The target is integration host factor subunit beta from a Lentisphaerota bacterium, one subunit of a protein known for bending DNA. The site is a largely hydrophobic surface formed by helices and neighbouring strands, with charged side chains around its rim.

Target sequence: MVRPKKTSRPGRRPRAAHATMTRRELAQKIHERLGRLYTANEMLECVQAMIDCMAETMLEGRHIEFRDFGVFEVVERKARLGRNPRKPDELFPIPARRIIKFKIARKLMDQLSPK

The starting design is a 68-residue minibinder, two helices joined by a long loop: SEEELQLALRFFDGALEWMVEEARRRGPKGPFGRLFRDPNDPDSPEPSPERIEAFRAAMRALIEALFS

Structure prediction before any mutation:
Amino acid sequence: MVRPKKTSRPGRRPRAAHATMTRRELAQKIHERLGRLYTANEMLECVQAMIDCMAETMLEGRHIEFRDFGVFEVVERKARLGRNPRKPDELFPIPARRIIKFKIARKLMDQLSPK
Amino acid sequence: SEEELQLALRFFDGALEWMVEEARRRGPKGPFGRLFRDPNDPDSPEPSPERIEAFRAAMRALIEALFS
């Protein structure tokens, strides 16, 4: 018999008596300790604005560089003719399109590489 | 894990630097312009270092708590 979880729906945390702090509670605690220069809502709005601005920038065709992490590049792939391996005598058009390519920074790549 | 934490912190440092550059480049009325400027001087030509550092410290503490 499957019992429903005591946990609430997405966006609410289970009520733990002694162990777990929600993300919202943690943000409030940090805000209280760091003064009142930024509210929790201002921090959330900044994250949302970052996501929106990244999308807008890439739609404009501009690169986004996060220093020491990587670069998001907008690259246009030219139209070309392709060949299906299952139908090698047939060529078919592959249309031009824009893609987003991520180029990892050297520092991050070095950290990920085997020792 | 520690590896995930360091990756998240590196991502955040790069993202924040980019956000500050955009706030400076696009001016007080662009993206992040008012967020990193003093509400009492919202049209300042430069983002406020104090507000940037407060945001950095708060977000780094949050990231460390989430991945500890």
């Amino acid at each position: 018999m499957v019992r429903p979880k005591k946990t609430s729906r997405p966006g609410r945390r289970p009520r733990a008596a002694h162990a777990t702090m929600t993300r919202r509670e943690l943000a409030q605690k940090i805000h209280e300790r760091l003064g009142r220069l930024y509210t929790a809502n201002e921090m959330l709005e900044c994250v949302q604005a970052m996501i929106d601005c990244m999308a807008e920038t890439m739609l404009e065709g501009r690169h986004i560089e996060f220093r020491d992490f990587g670069v998001f590049e907008v690259v246009e792939r030219k139209a070309r003719l392709g060949r299906n391996p299952r139908k090698p005598d047939e060529l078919f058009p592959i249309p031009a399109r824009r893609i987003i390519k991520f180029k990892i920074a050297r520092k991050l790549m070095d950290q990920l590489s085997p020792k | 894990s520690e590896e995930e934490l360091q990756l998240a912190l590196r991502f955040f440092d790069g993202a924040l630097e980019w956000m500050v550059e955009e706030a400076r480049r696009r001016g007080p009325k662009g993206p992040f312009g008012r967020l990193f400027r003093d509400p009492n001087d919202p049209d300042s030509p430069e983002p406020s270092p104090e507000r940037i550092e407060a945001f950095r410290a708060a977000m780094r503490a949050l990231i460390e708590a989430l991945f500890s």

The binder's first helix lays F11, A15, W18 and M19 across a patch that includes target M50, C53, M54, I64, F66 and F69. Its loop brings F32 and L35 against the target helix carrying C46, and its second helix reaches target L37, Y38 and M43. All structures and changes in binding described here come from computation rather than experiment.

## Variant 1

Together, A15F, W18L and R51T make a far poorer predicted binder, with no reliable placement on the target. In the starting design, A15 sits against target F66, W18 covers target C53, M54, I64 and F66, and R51 hydrogen-bonds to the target loop at L37. Phenylalanine may crowd the first spot while leucine underfills the second, though the effects cannot be separated. The starting design stays.

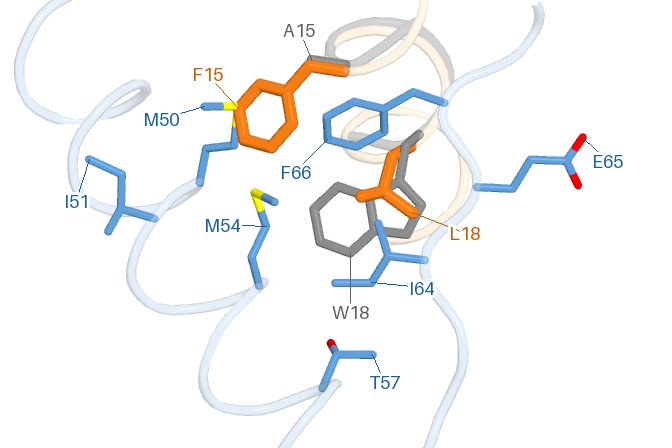
W18L and A15F laid onto the earlier pose near target M54, I64 and F66, with old side chains gray, new ones orange and target residues blue. The close-ups each come from a single predicted structure, whose polar contacts are dashed; a bond that most other predictions lack is treated as absent in the text.

## Variant 2

With G14K, A57G and A65V, computed binding goes down and the pose becomes uncertain, so none is kept. Binder G14 lies close to target E65, F66 and R67, where lysine would add bulk and positive charge beside an arginine. In the second helix, A57 grazes target L34 and A65 rests on target L26. Glycine and valine both favor helices less than alanine does, which may contribute.

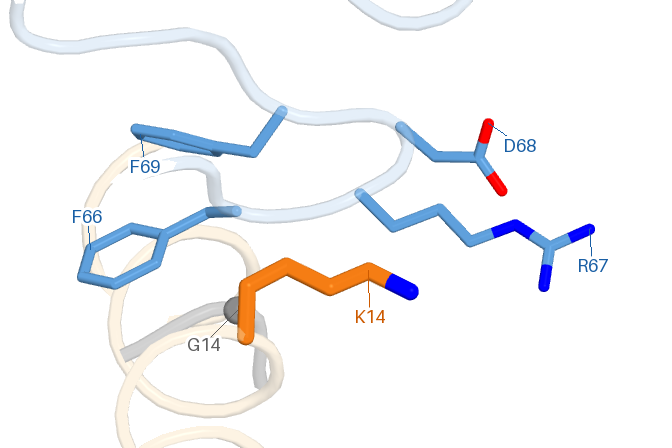
G14K beside target F66, R67, D68 and F69.

## Variant 3

Q6E, G14A and R51V leave computed binding about the same and are not carried forward. The new methyl at binder position 14 meets target F66 and R67, while position 6 still only brushes target Q111. V51 gives up the hydrogen bonds to target L37 and Y38, and binder R10 and E17 lose some packing. Gains and losses may cancel.

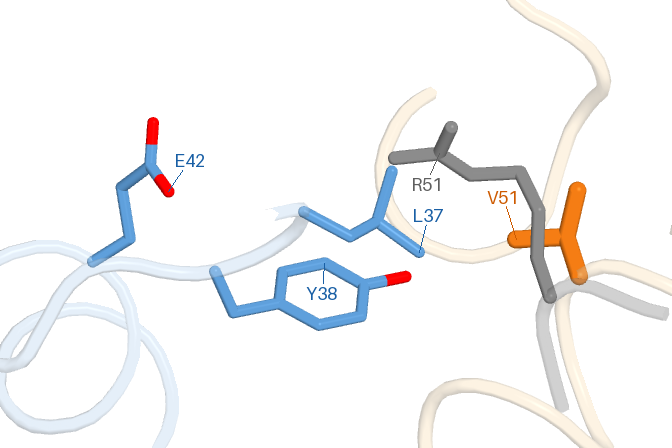
R51V near target L37, Y38 and E42.

## Variant 4

The combination of F11W, E22K and A57D sends computed binding sharply down and is discarded. No dependable pose remains, so the explanation rests on the old contacts. Binder F11 fits against target F66 and F69, where tryptophan may be too large. E22K turns a salt bridge with target R62 into a likely repulsion, and A57D puts a charge near target L34.

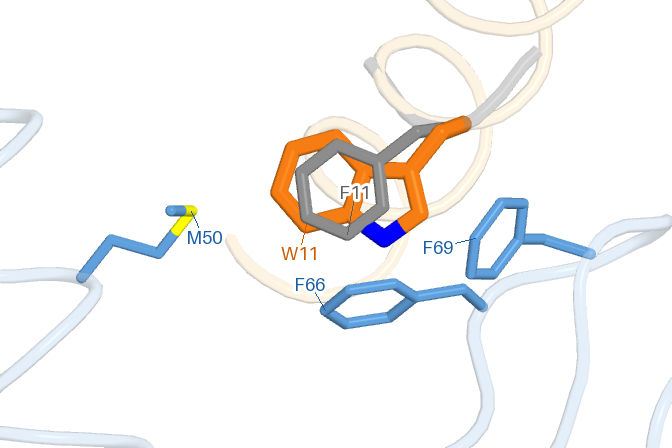
F11W laid onto the earlier pose, with target M50, F66 and F69.

## Variant 5

R51Q and A54Q, both in the second helix, give a better predicted binder. The contacts do not readily explain why. The hydrogen bonds from binder R51 and the packing of A54 on target L37 give way to glancing contacts with target Y38. That tyrosine also loses its backbone hydrogen bond with binder L35, although it now meets binder A58. This becomes the best design so far.

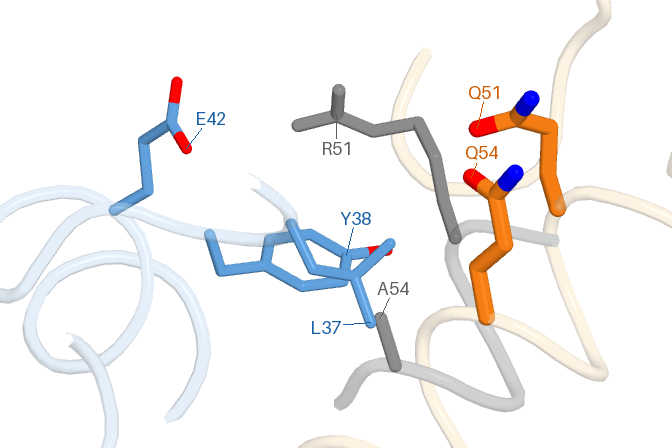
R51Q and A54Q near target L37, Y38 and E42.

## Variant 6

Adding R10A and L35I makes little difference to computed binding. Binder R10 lies against target D68 and L108 and hydrogen-bonds to Q111, but it also sits near the positive target K107. Alanine sheds most of this, favorable and unfavorable alike. In the loop, I35 keeps the contact with target C46 and adds Y38 and E42. The best design so far is still variant 5.

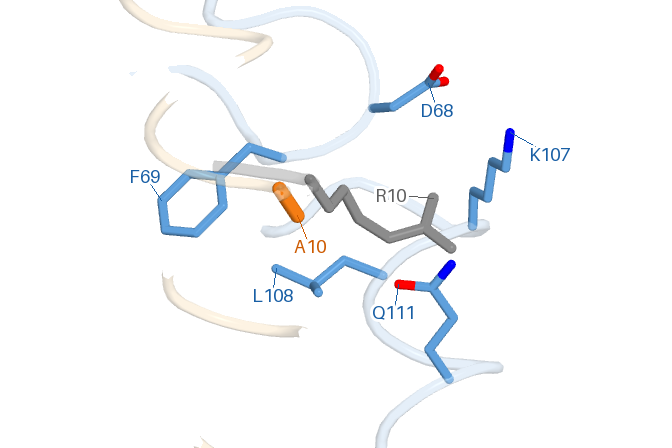
R10A among target D68, F69, K107, L108 and Q111.

## Variant 7

When R10A is paired with E21R, computed binding goes up. A10 again removes the charge beside target K107. Binder E21 has no persistent partner on the target, whereas the longer arginine donates a hydrogen bond to the backbone of target E65, in a strand. That bond is a plausible source of the gain, but E21R is not tested alone. Both mutations join the best design so far.

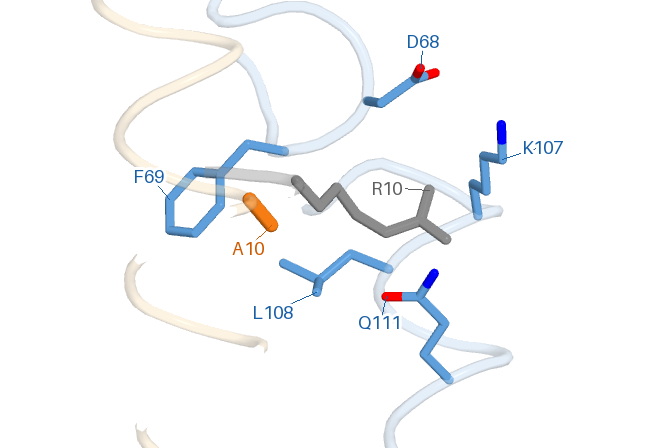
R10A with target D68, F69, K107, L108 and Q111.

## Variant 8

L7M, E22A and F32R produce a much poorer predicted binder that cannot be placed with confidence, and they are dropped. Binder L7 normally touches target L108, and E22 pairs with target R62. F32 covers target A49, M50 and C53, a nonpolar patch that should accommodate arginine poorly. Charge there and the missing salt bridge could both matter.

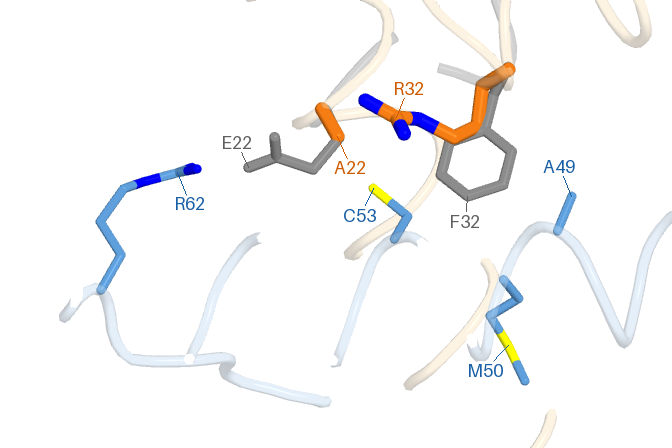
F32R and E22A laid onto the earlier pose, near target A49, M50, C53 and R62.

## Variant 9

After the loop mutations D38P and N40D, computed binding goes down, so variant 7 stands. Neither position holds a lasting contact with the target before or after, though binder A58 loses its packing against target Y38. A change in loop shape might be responsible, but the contacts offer no direct explanation.

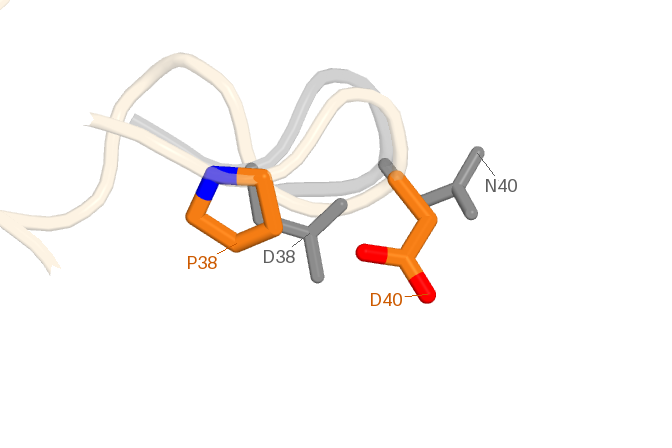
D38P and N40D, with no target residue close enough to draw.

## Variant 10

With L35I and S44A, the design is neither a better nor a poorer predicted binder, and the pair is set aside. Isoleucine sits more firmly on target C46, while binder position 44 stays out of the interface. Elsewhere, binder R26 trades its salt bridge with target E60 for packing against C53, perhaps an even exchange.

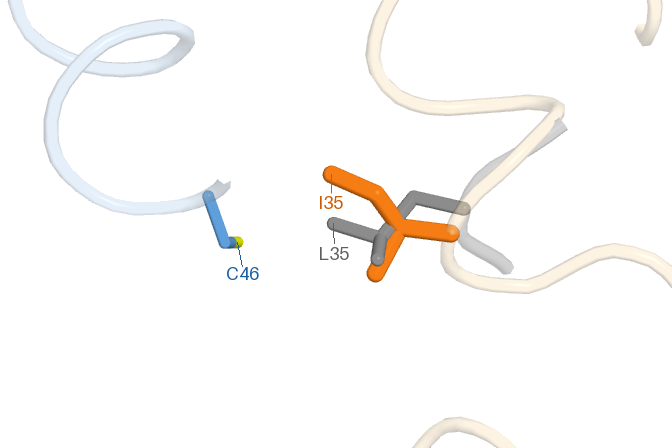
L35I beside target C46.

## Variant 11

L7F and W18F take computed binding far down, and neither is retained. Binder F7 adds target F69 to its contact with L108, and F18 touches the same target residues as the tryptophan: C53, M54, T57, I64 and F66. Yet the pose shifts, and binder F55 and A58 come away from target M43 and Y38. A smaller ring at 18 or a larger one at 7 may reseat the whole binder, so keeping the same neighbours need not mean keeping the same fit.

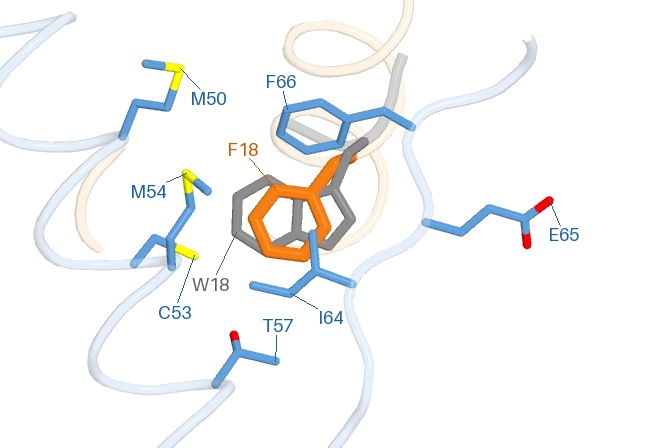
W18F among target C53, M54, T57, I64 and F66.

## Variant 12

The variant carrying F11V, E22P and A58G is a far poorer predicted binder, lacks a trustworthy pose and is discarded. Valine probably cannot span target M50, F66 and F69 as binder F11 does. Proline removes the salt bridge to target R62 and is likely to disrupt the first helix, while glycine removes the methyl resting on target Y38 and may loosen the second.

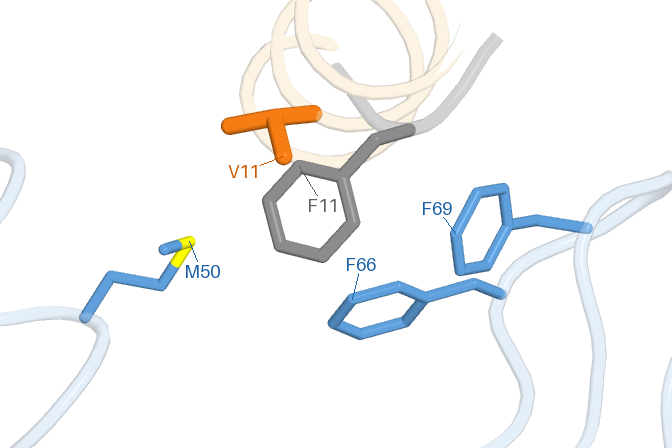
F11V laid onto the earlier pose, with target M50, F66 and F69.

## Variant 13

E2D and R26N lower computed binding. Binder position 2 stays clear of the target, but R26 forms salt bridges with target E56 and E60, which the short, neutral asparagine cannot replace. Those bridges seem to be worth the closeness of target R62. New packing by binder F12, M19 and Q54 does not make up the difference, and the best design so far is unchanged.

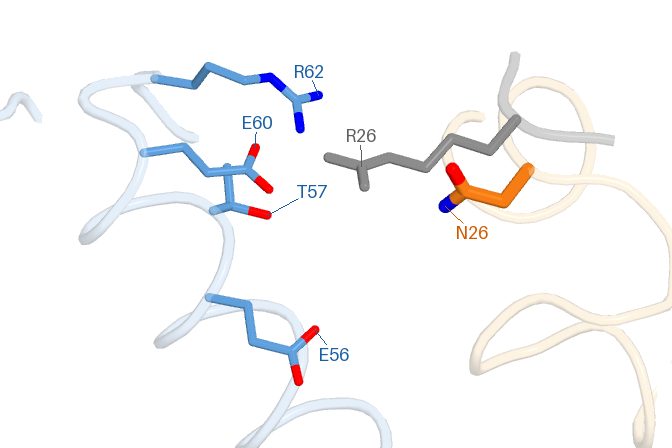
R26N near target E56, T57, E60 and R62.

## Variant 14

Combining W18F with R26N drives computed binding steeply down and leaves the pose unresolved. The design gives up the salt bridges to target E56 and E60 and has a smaller ring for the patch around target M54 and F66. The drop exceeds that of variant 13, which also has R26N, suggesting that tryptophan's broad surface matters. Variant 7 remains the best design so far.

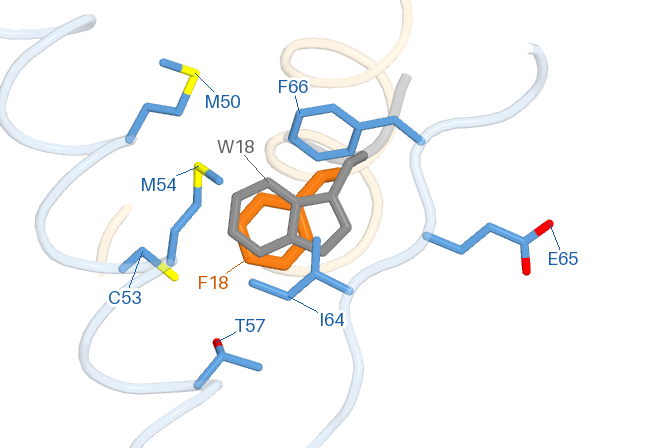
W18F with target M50, C53, M54, I64 and F66.

## Variant 15

For F32V with Q54F, computed binding holds roughly level, and neither is adopted. Binder V32 keeps target C53 but no longer reaches A49 or M50, while F54 settles against target R36 and Y38. Binder R26 also gains contacts with target C53 and T57, and F55 loses target M43. The added contacts may offset the smaller loop side chain.

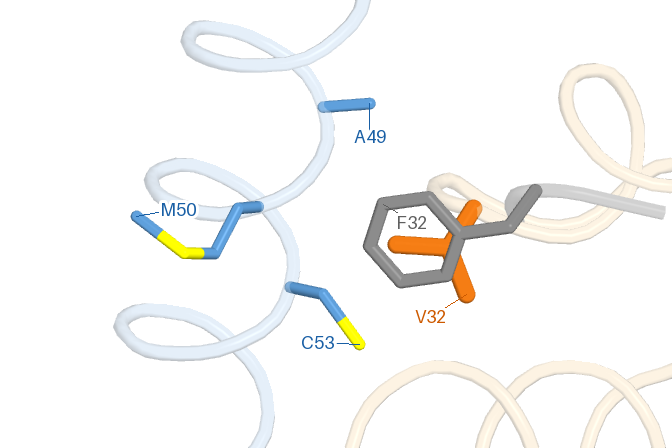
F32V beside target A49, M50 and C53.

## Variant 16

L35I, D38P and E53F together yield a better predicted binder, now the best design so far. Binder I35 lies against target Y38 and C46 and makes a backbone hydrogen bond to Y38. P38 and F53 have no stable target contacts, but binder P39 and Q51 now meet target R36, and W18 reaches target M50. Earlier variants with L35I show no change and the one with D38P is poorer, so the gain may depend on how this combination shapes the loop.

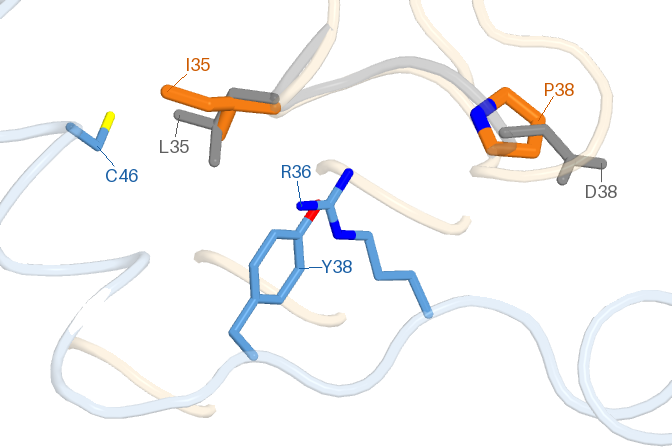
L35I and D38P near target R36, Y38 and C46, with the old binder laid onto the new pose.

## Variant 17

R34S and F36V, both in the loop, make a poorer predicted binder and are not kept. Binder R34 and F36 only skim target R36 and Y38, and their replacements are just as peripheral. Even so, the pose moves: binder I35 loses its hydrogen bond to target Y38, and F11 and W18 lose target M50. The original side chains may help to hold the loop in position.

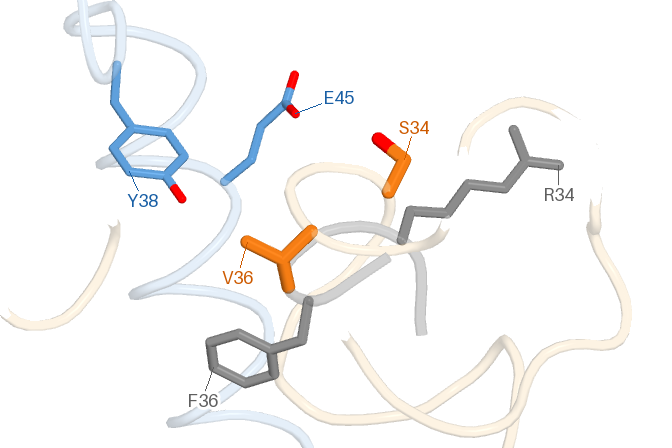
R34S and F36V near target Y38 and E45, with the old binder laid onto the new pose.

## Variant 18

With F11V and M19W, computed binding falls a long way, and both are dropped. Binder V11 keeps target F69 but loses M50 and F66, while W19 touches target C46 and M50 just as methionine does. Binder R21 also loses its hydrogen bond to target E65. Underfilling at position 11 is a likely cause, although the extra bulk at 19 may share the blame.

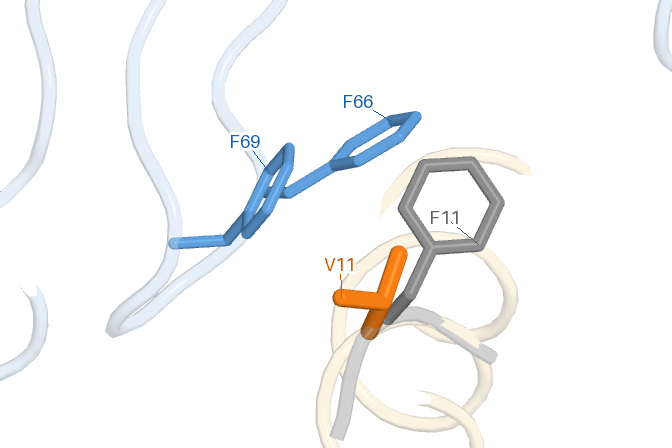
F11V near target F66 and F69, with the old binder laid onto the new pose.

## The final design and what the target favors

The best design overall is variant 16, a far better predicted binder than the start, with a confidently modelled interface. It carries R10A, E21R, L35I, D38P, R51Q, E53F and A54Q.

Final sequence: SEEELQLALAFFDGALEWMVREARRRGPKGPFGRIFRPPNDPDSPEPSPEQIFQFRAAMRALIEALFS

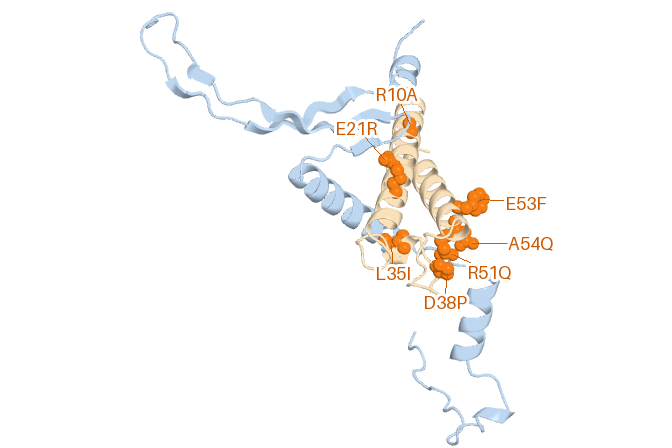
The final complex, with the target pale blue, the binder pale orange and side chains that differ from the start as orange spheres.

The predictions favor a closely fitted hydrophobic face on the binder's first helix: phenylalanine at 11 over target M50, F66 and F69, and tryptophan at 18 over target M50, C53, M54, I64 and F66. Binder L7, the small A15 and M19 complete that face, and F32, I35, F55, A58 and M59 extend the nonpolar cover toward target Y38 and M43. Every variant that changes position 11 or 18 is a far poorer predicted binder, though each also carries other mutations.

At the rim, the predictions favor complementary polar groups: binder E22 for target R62, R26 for target E56, and R21 for the backbone of target E65. Glutamines at binder positions 51 and 54 hydrogen-bond to the target stretch from L34 to Y38, and alanine suffices at 10, near target K107.

The changes to avoid, judging from these combined mutations, are resizing the central aromatics, putting charge on the nonpolar patch, removing the salt bridges at 22 and 26, and placing proline or glycine within the helices. The binder's loop also deserves care, since computed binding can change with residues that hardly meet the target.